# Substitutions in a minibinder against an HPr family phosphocarrier protein

The target is an HPr family phosphocarrier protein from a Deltaproteobacteria bacterium.

Target sequence: MATLTKSLIIRNPRGLHVRAATVLANALKPFDAEVTITLGEQSANAKSVMHLLLLTAGQGAEVEVSAVGPQAPEAMDAVSDVITDGFGESG

Starting binder sequence: SNESLARMEREIERASEEYDEKTFAAFAANEGNKDLDAVDRELERIYEEQQREVEAIYARYAAQ

All structures and changes in binding described here are computational predictions, not experimental observations.

## Step 1: Y19H + L36Q + D40E

This variant scores level with the starting design, which remains the incumbent, or best design so far. On binder helix 1, H19 gives up the tyrosine's packing against target V49, M50 and L53. On helix 2, Q36 replaces packing on target R19 with a hydrogen bond, while E40 keeps the salt bridge to target R14 but loses the one to R19. Binder Y47 also leaves target V18. The new bond may offset these losses, or they may matter little.

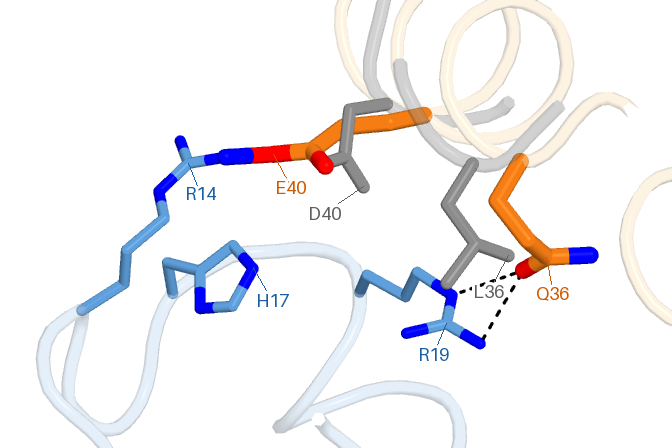
Binder substitutions D40E and L36Q beside target R14, H17 and R19, with old side chains gray, new ones orange and target residues blue. Only one of the repeated predictions is pictured each time, with dashes for its possible hydrogen bonds; only those that persist from model to model count as bonds in the text.

## Step 2: D20P + E44R + Y47E

The result scores far below the incumbent, with no reliable placement on the target. Binder D20 normally hydrogen-bonds to target S48 and the backbone of V49 and M50, which proline, a helix disruptor, cannot do. The other substitutions put arginine beside target V18 and glutamate against the hydrophobic patch of V18, M50 and L53. Any of the three could be responsible.

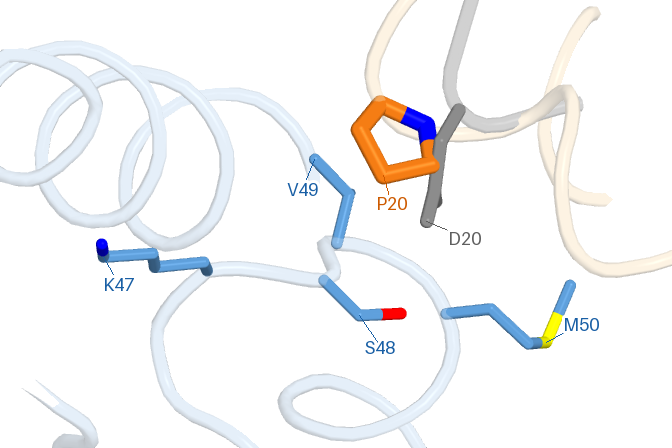
D20P, superposed on the incumbent's pose, with target K47, S48, V49 and M50.

## Step 3: L36F + L43V + Y47R

These substitutions score far below the incumbent, and the binding mode is uncertain. Binder L36 and L43 both rest on target R19, with L43 also reaching V18. Phenylalanine may crowd the first site and valine underfill the second, while binder R47 brings charge to a nonpolar surface.

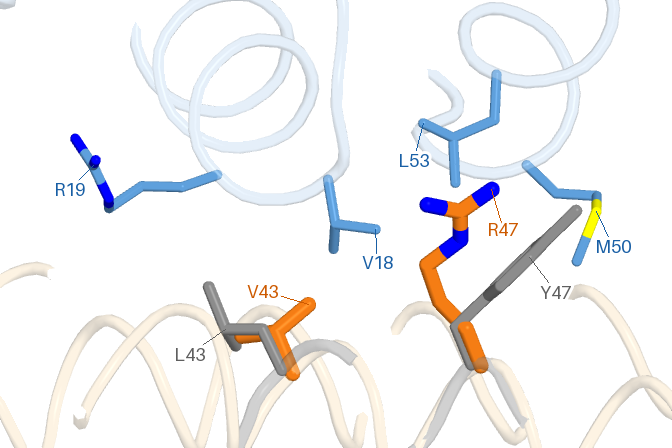
Y47R and L43V, overlaid on the incumbent's pose, near target V18, R19, M50 and L53.

## Step 4: L36M + E44F + Y47N

The variant scores below the incumbent. Its pose is too uncertain to show whether binder M36 still meets target R19, or F44 meets V18. Small, polar asparagine probably covers target V18, M50 and L53 less well than binder Y47, though its effect is not isolated.

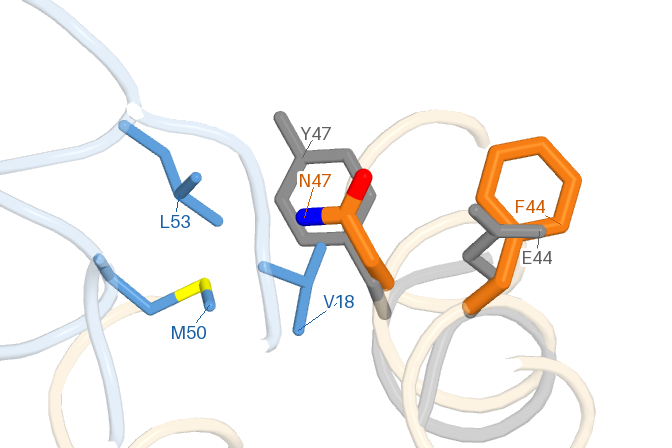
Y47N and E44F with target V18, M50 and L53.

## Step 5: F27L

On its own, F27L scores below the incumbent. The phenylalanine, on binder helix 1, lies against target T22, V23 and N26. Leucine is hydrophobic too but offers less surface, which may explain why the model no longer settles on a pose.

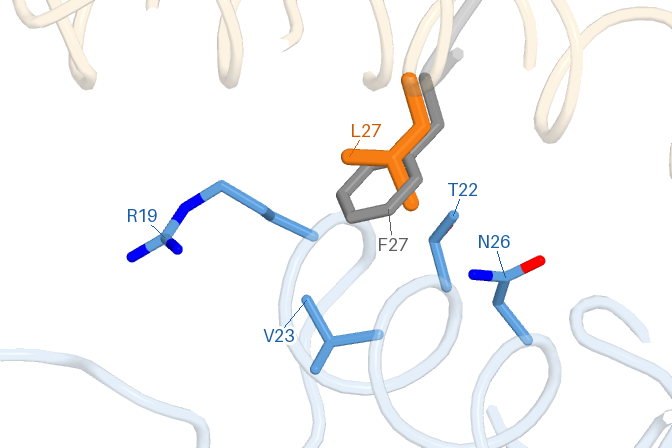
F27L beside target R19, T22, V23 and N26.

## Step 6: E44N

E44N scores above the starting design and becomes the incumbent. The glutamate on binder helix 2 packs against target V18, whereas the shorter asparagine only grazes it. Removing a charge from beside a hydrophobic residue may help, but the contacts alone do not explain the gain.

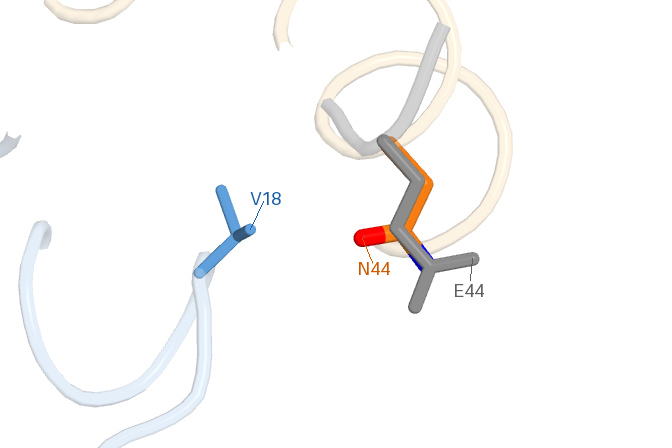
E44N next to target V18.

## Step 7: D40N

With D40N, the design scores below the incumbent. Binder D40 forms salt bridges with target R14 and R19; asparagine, similar in size but neutral, only packs on R19. Binder L36 also loses touch with that arginine. The near match in shape suggests that the negative charge is what matters.

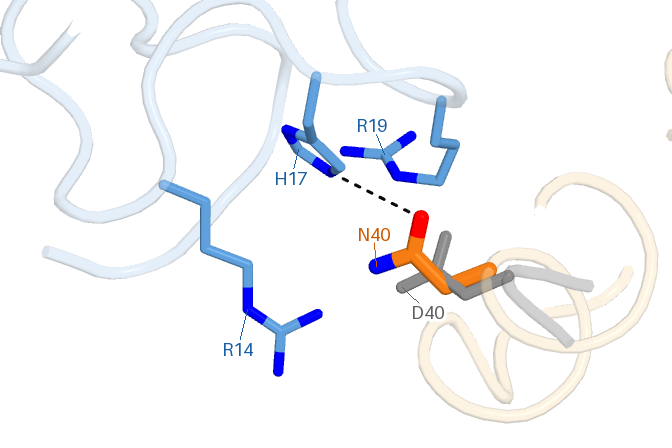
D40N with target R14, H17 and R19.

## Step 8: F27L

Repeated with N44 in place, F27L scores far below the incumbent. The pose is again unresolved, so binder N44 evidently does not compensate for losing the ring against target T22, V23 and N26.

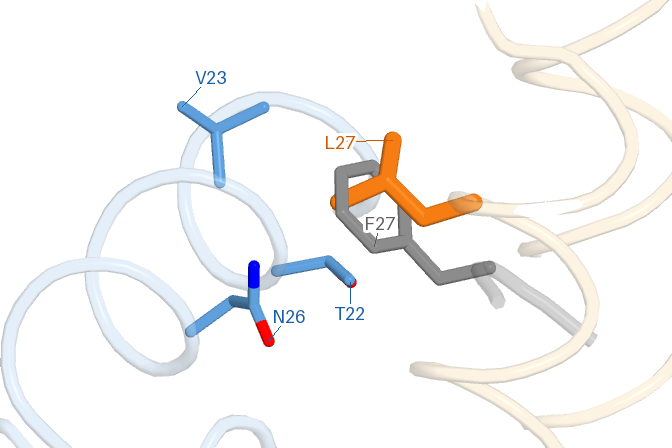
F27L alongside target T22, V23 and N26.

## Step 9: D20N + F24M + D40E

Although each substitution is conservative, together they score far below the incumbent and yield no dependable complex. Binder N20 lacks aspartate's charge for accepting hydrogen bonds around target S48, V49 and M50. Binder M24 removes a ring that spans target A25, N26, K29 and V49. D40E is tolerated in step 1, which casts some suspicion on the other two.

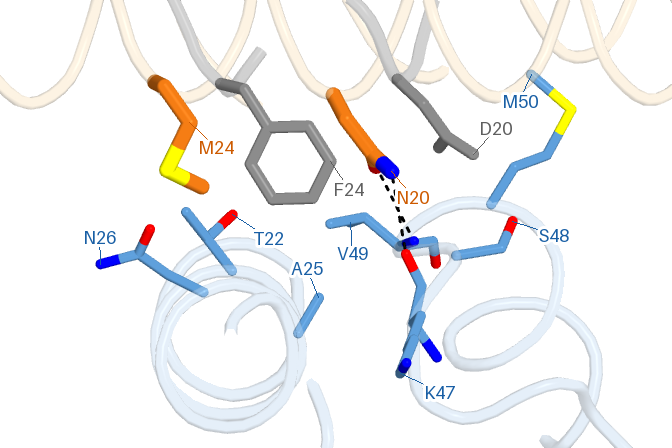
F24M and D20N among target T22, A25, N26, K47, S48, V49 and M50.

## Step 10: S16T + F27V + D40S

This combination scores far below the incumbent, and its docking is unclear. Threonine adds a methyl group where binder S16 meets target M50, valine shrinks the side chain facing target T22, V23 and N26, and serine cannot form salt bridges with R14 and R19. The latter two changes echo earlier single-substitution losses.

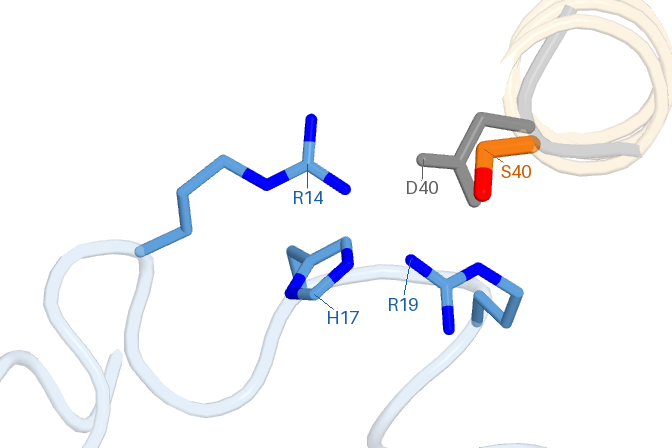
D40S, placed on the incumbent's pose, with target R14, H17 and R19.

## Step 11: D40Q

D40Q alone scores far below the incumbent, leaving no trustworthy pose. Glutamine is neutral like asparagine, and also longer. The result strengthens the inference that target R14 and R19 favor an acidic partner.

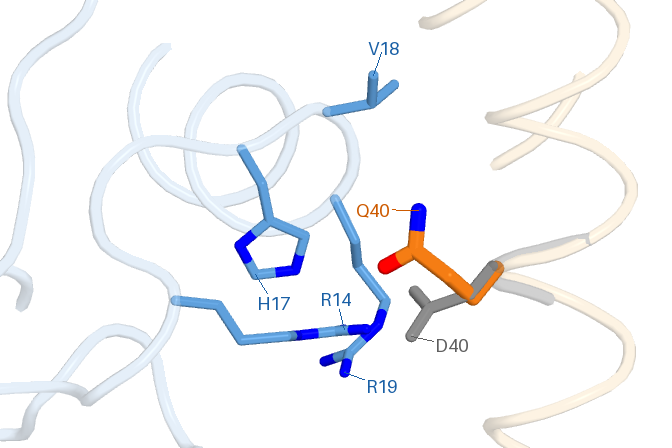
D40Q, superposed on the incumbent's pose, near target R14, H17, V18 and R19.

## Step 12: Y19H + L36E + D40Y

Here the design scores far below the incumbent and cannot be placed with confidence. Y19H, tolerated in step 1, changes the ring facing target V49, M50 and L53. Binder Y40 is bulky and uncharged, and an acid at binder position 36, beside target R19, apparently cannot stand in for the lost aspartate.

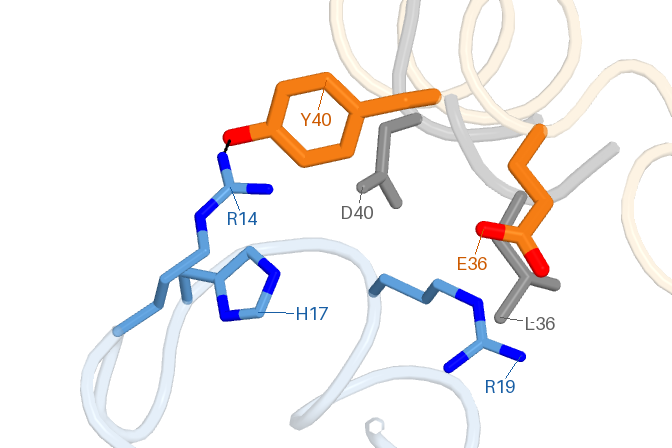
D40Y and L36E with target R14, H17 and R19.

## Step 13: E13V + F27V + Y47R

The variant scores far below the incumbent, with an undetermined binding mode. Valine cannot make the hydrogen bond from binder E13 to target H51. F27V again reduces the surface offered to target T22, V23 and N26, and Y47R again sets a charge against V18, M50 and L53. Their separate costs are unknown.

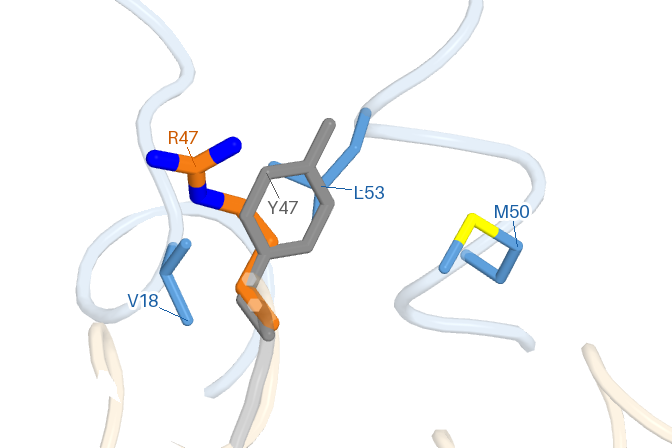
Y47R, overlaid on the incumbent's pose, beside target V18, M50 and L53.

## Step 14: F27S

Serine at binder position 27 scores far below the incumbent. No convincing pose emerges, plausibly because so small and polar a side chain leaves target T22, V23 and N26 uncovered.

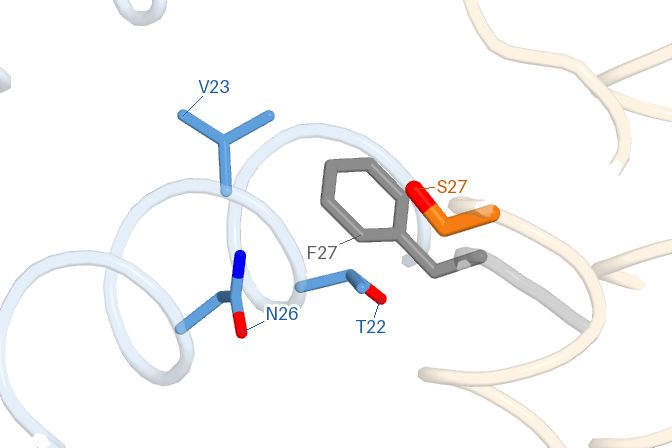
F27S facing target T22, V23 and N26.

## Step 15: Y19L + F24L + F27Y

This trio scores below the incumbent. Binder Y27 keeps the phenylalanine's contacts, but L19 retains only target M50, and L24 holds N26 and K29 while releasing A25 and V49. Elsewhere, binder N44 gains packing on target V18, while binder D20, T23 and Y47 lose packing on V49, T22 and M50, respectively. Thinner packing overall is the likely cost.

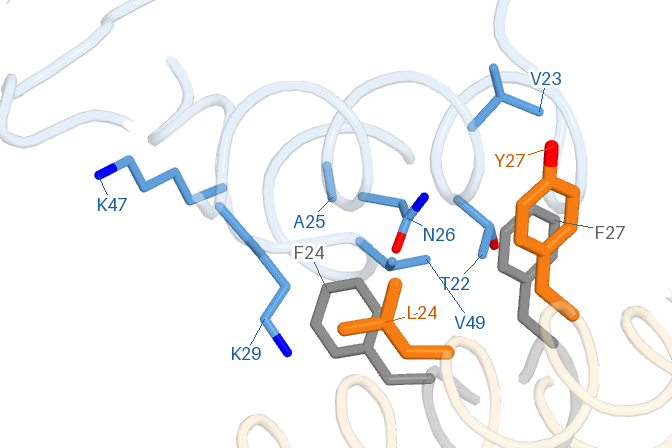
F24L and F27Y with target T22, V23, A25, N26, K29, K47 and V49.

## Step 16: N44Q

Lengthening the amide with N44Q scores below the incumbent. Both side chains merely brush target V18, so the contacts leave the preference for asparagine unexplained.

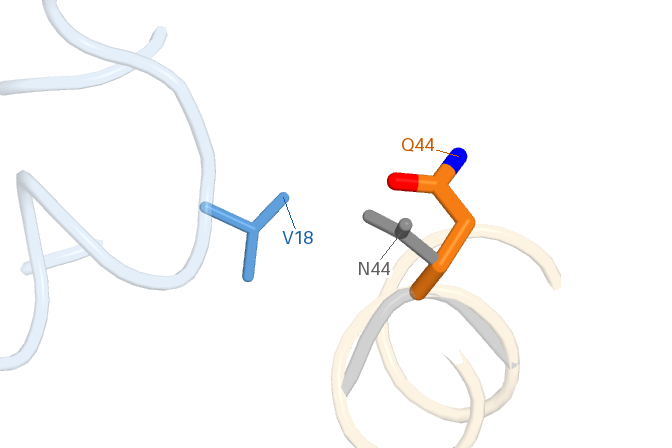
N44Q next to target V18.

## Step 17: F27I + D40E + L43I

The design scores far below the incumbent, and its position on the target is unsettled. Isoleucine branches close to the backbone, so it may fit differently against target T22, V23 and N26 at binder position 27, and against R19 at position 43. Binder E40 preserves the charge but lengthens its reach. No single cause is identifiable.

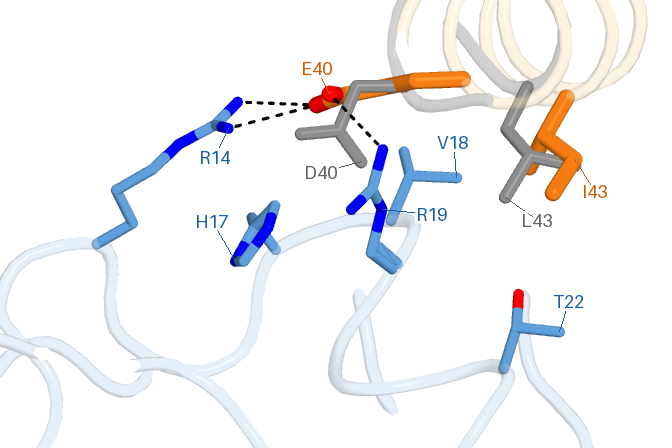
D40E and L43I near target R14, H17, V18, R19 and T22.

## Step 18: T23L + F27L + Y47H

Together these score far above the incumbent and replace it, with N44 retained. Binder L23 keeps target V49 but leaves T22, L27 keeps T22 and V23 but leaves N26, and H47 keeps V18 and L53 but leaves M50. Binder E21 gains a salt bridge to target K29, while binder Y19 loses its packing on V49, M50 and L53.

Since F27L alone is unfavorable twice, its effect appears to depend on its partners. A larger, nonpolar residue one helical turn away at position 23 may complement the smaller ring-free side chain at 27, but no variant separates this from Y47H.

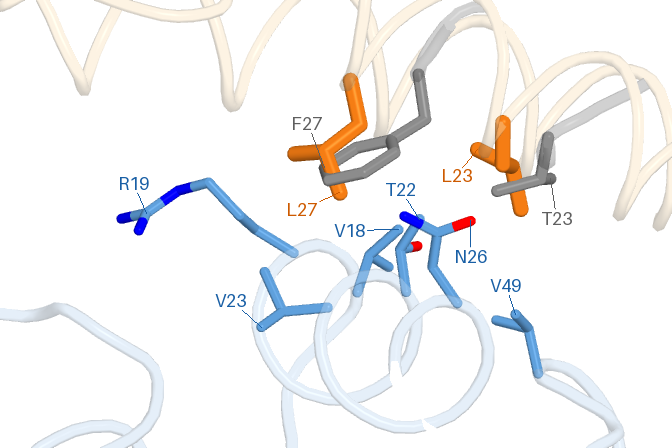
F27L and T23L with target V18, R19, T22, V23, N26 and V49.

## Step 19: Q50H

Q50H scores far below the new incumbent and is not kept. The glutamine on binder helix 2 only skims target M50, and histidine makes no stable contact. The pose shifts and binder H47 loses target L53, suggesting that the damage is indirect.

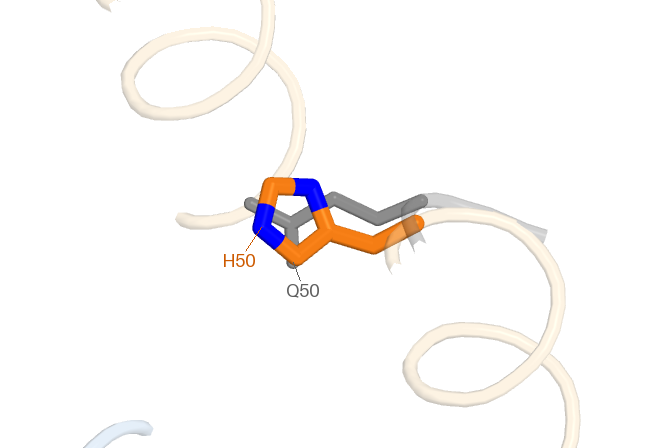
Q50H, with the previous binder superposed on the new pose and no target residue near enough to be drawn.

## The final design

The best design is that of step 18, carrying T23L + F27L + E44N + Y47H. It scores far above the start, with a confidently predicted interface.

Final binder sequence: SNESLARMEREIERASEEYDEKLFAALAANEGNKDLDAVDRELNRIHEEQQREVEAIYARYAAQ

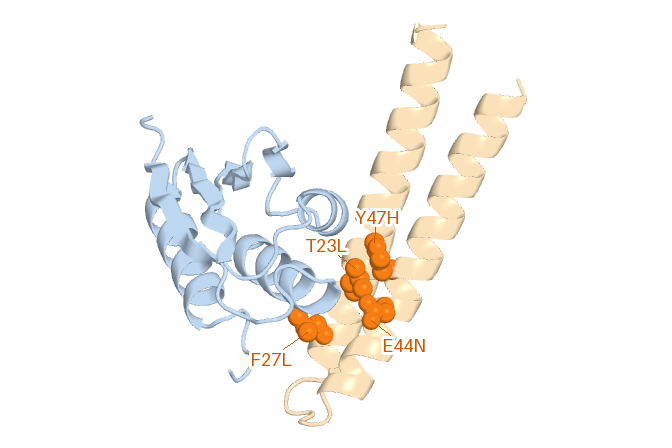
The final complex, with the target pale blue, the binder pale orange and side chains that differ from the start as orange spheres.

## What the target wants from a binder

The predictions favor an acid at binder position 40, where aspartate pairs with target R14 and R19; both neutral amides lower predicted binding. Nonpolar binder L36, V39 and L43 pack around target R19.

On helix 1, the favored surface is hydrophobic: L23 on target V49, F24 across T22, A25, N26 and K29, and L27 on T22 and V23. Leucine at 27 is favored only alongside L23 and H47; otherwise phenylalanine fares better. Around this surface, binder D20 hydrogen-bonds to the backbone of target V49, E21 pairs with K29, and S16 touches M50. Binder Y19's packing appears dispensable.

On helix 2, the predictions favor asparagine at 44, glutamine over histidine at 50, and a ring at 47 against target V18 and L53. They argue against neutralizing position 40 or making 27 small and polar. More tentatively, because these changes occur only in combinations, they discourage replacing D20 or F24, shortening or reshaping L43, and placing arginine or glutamate at 47.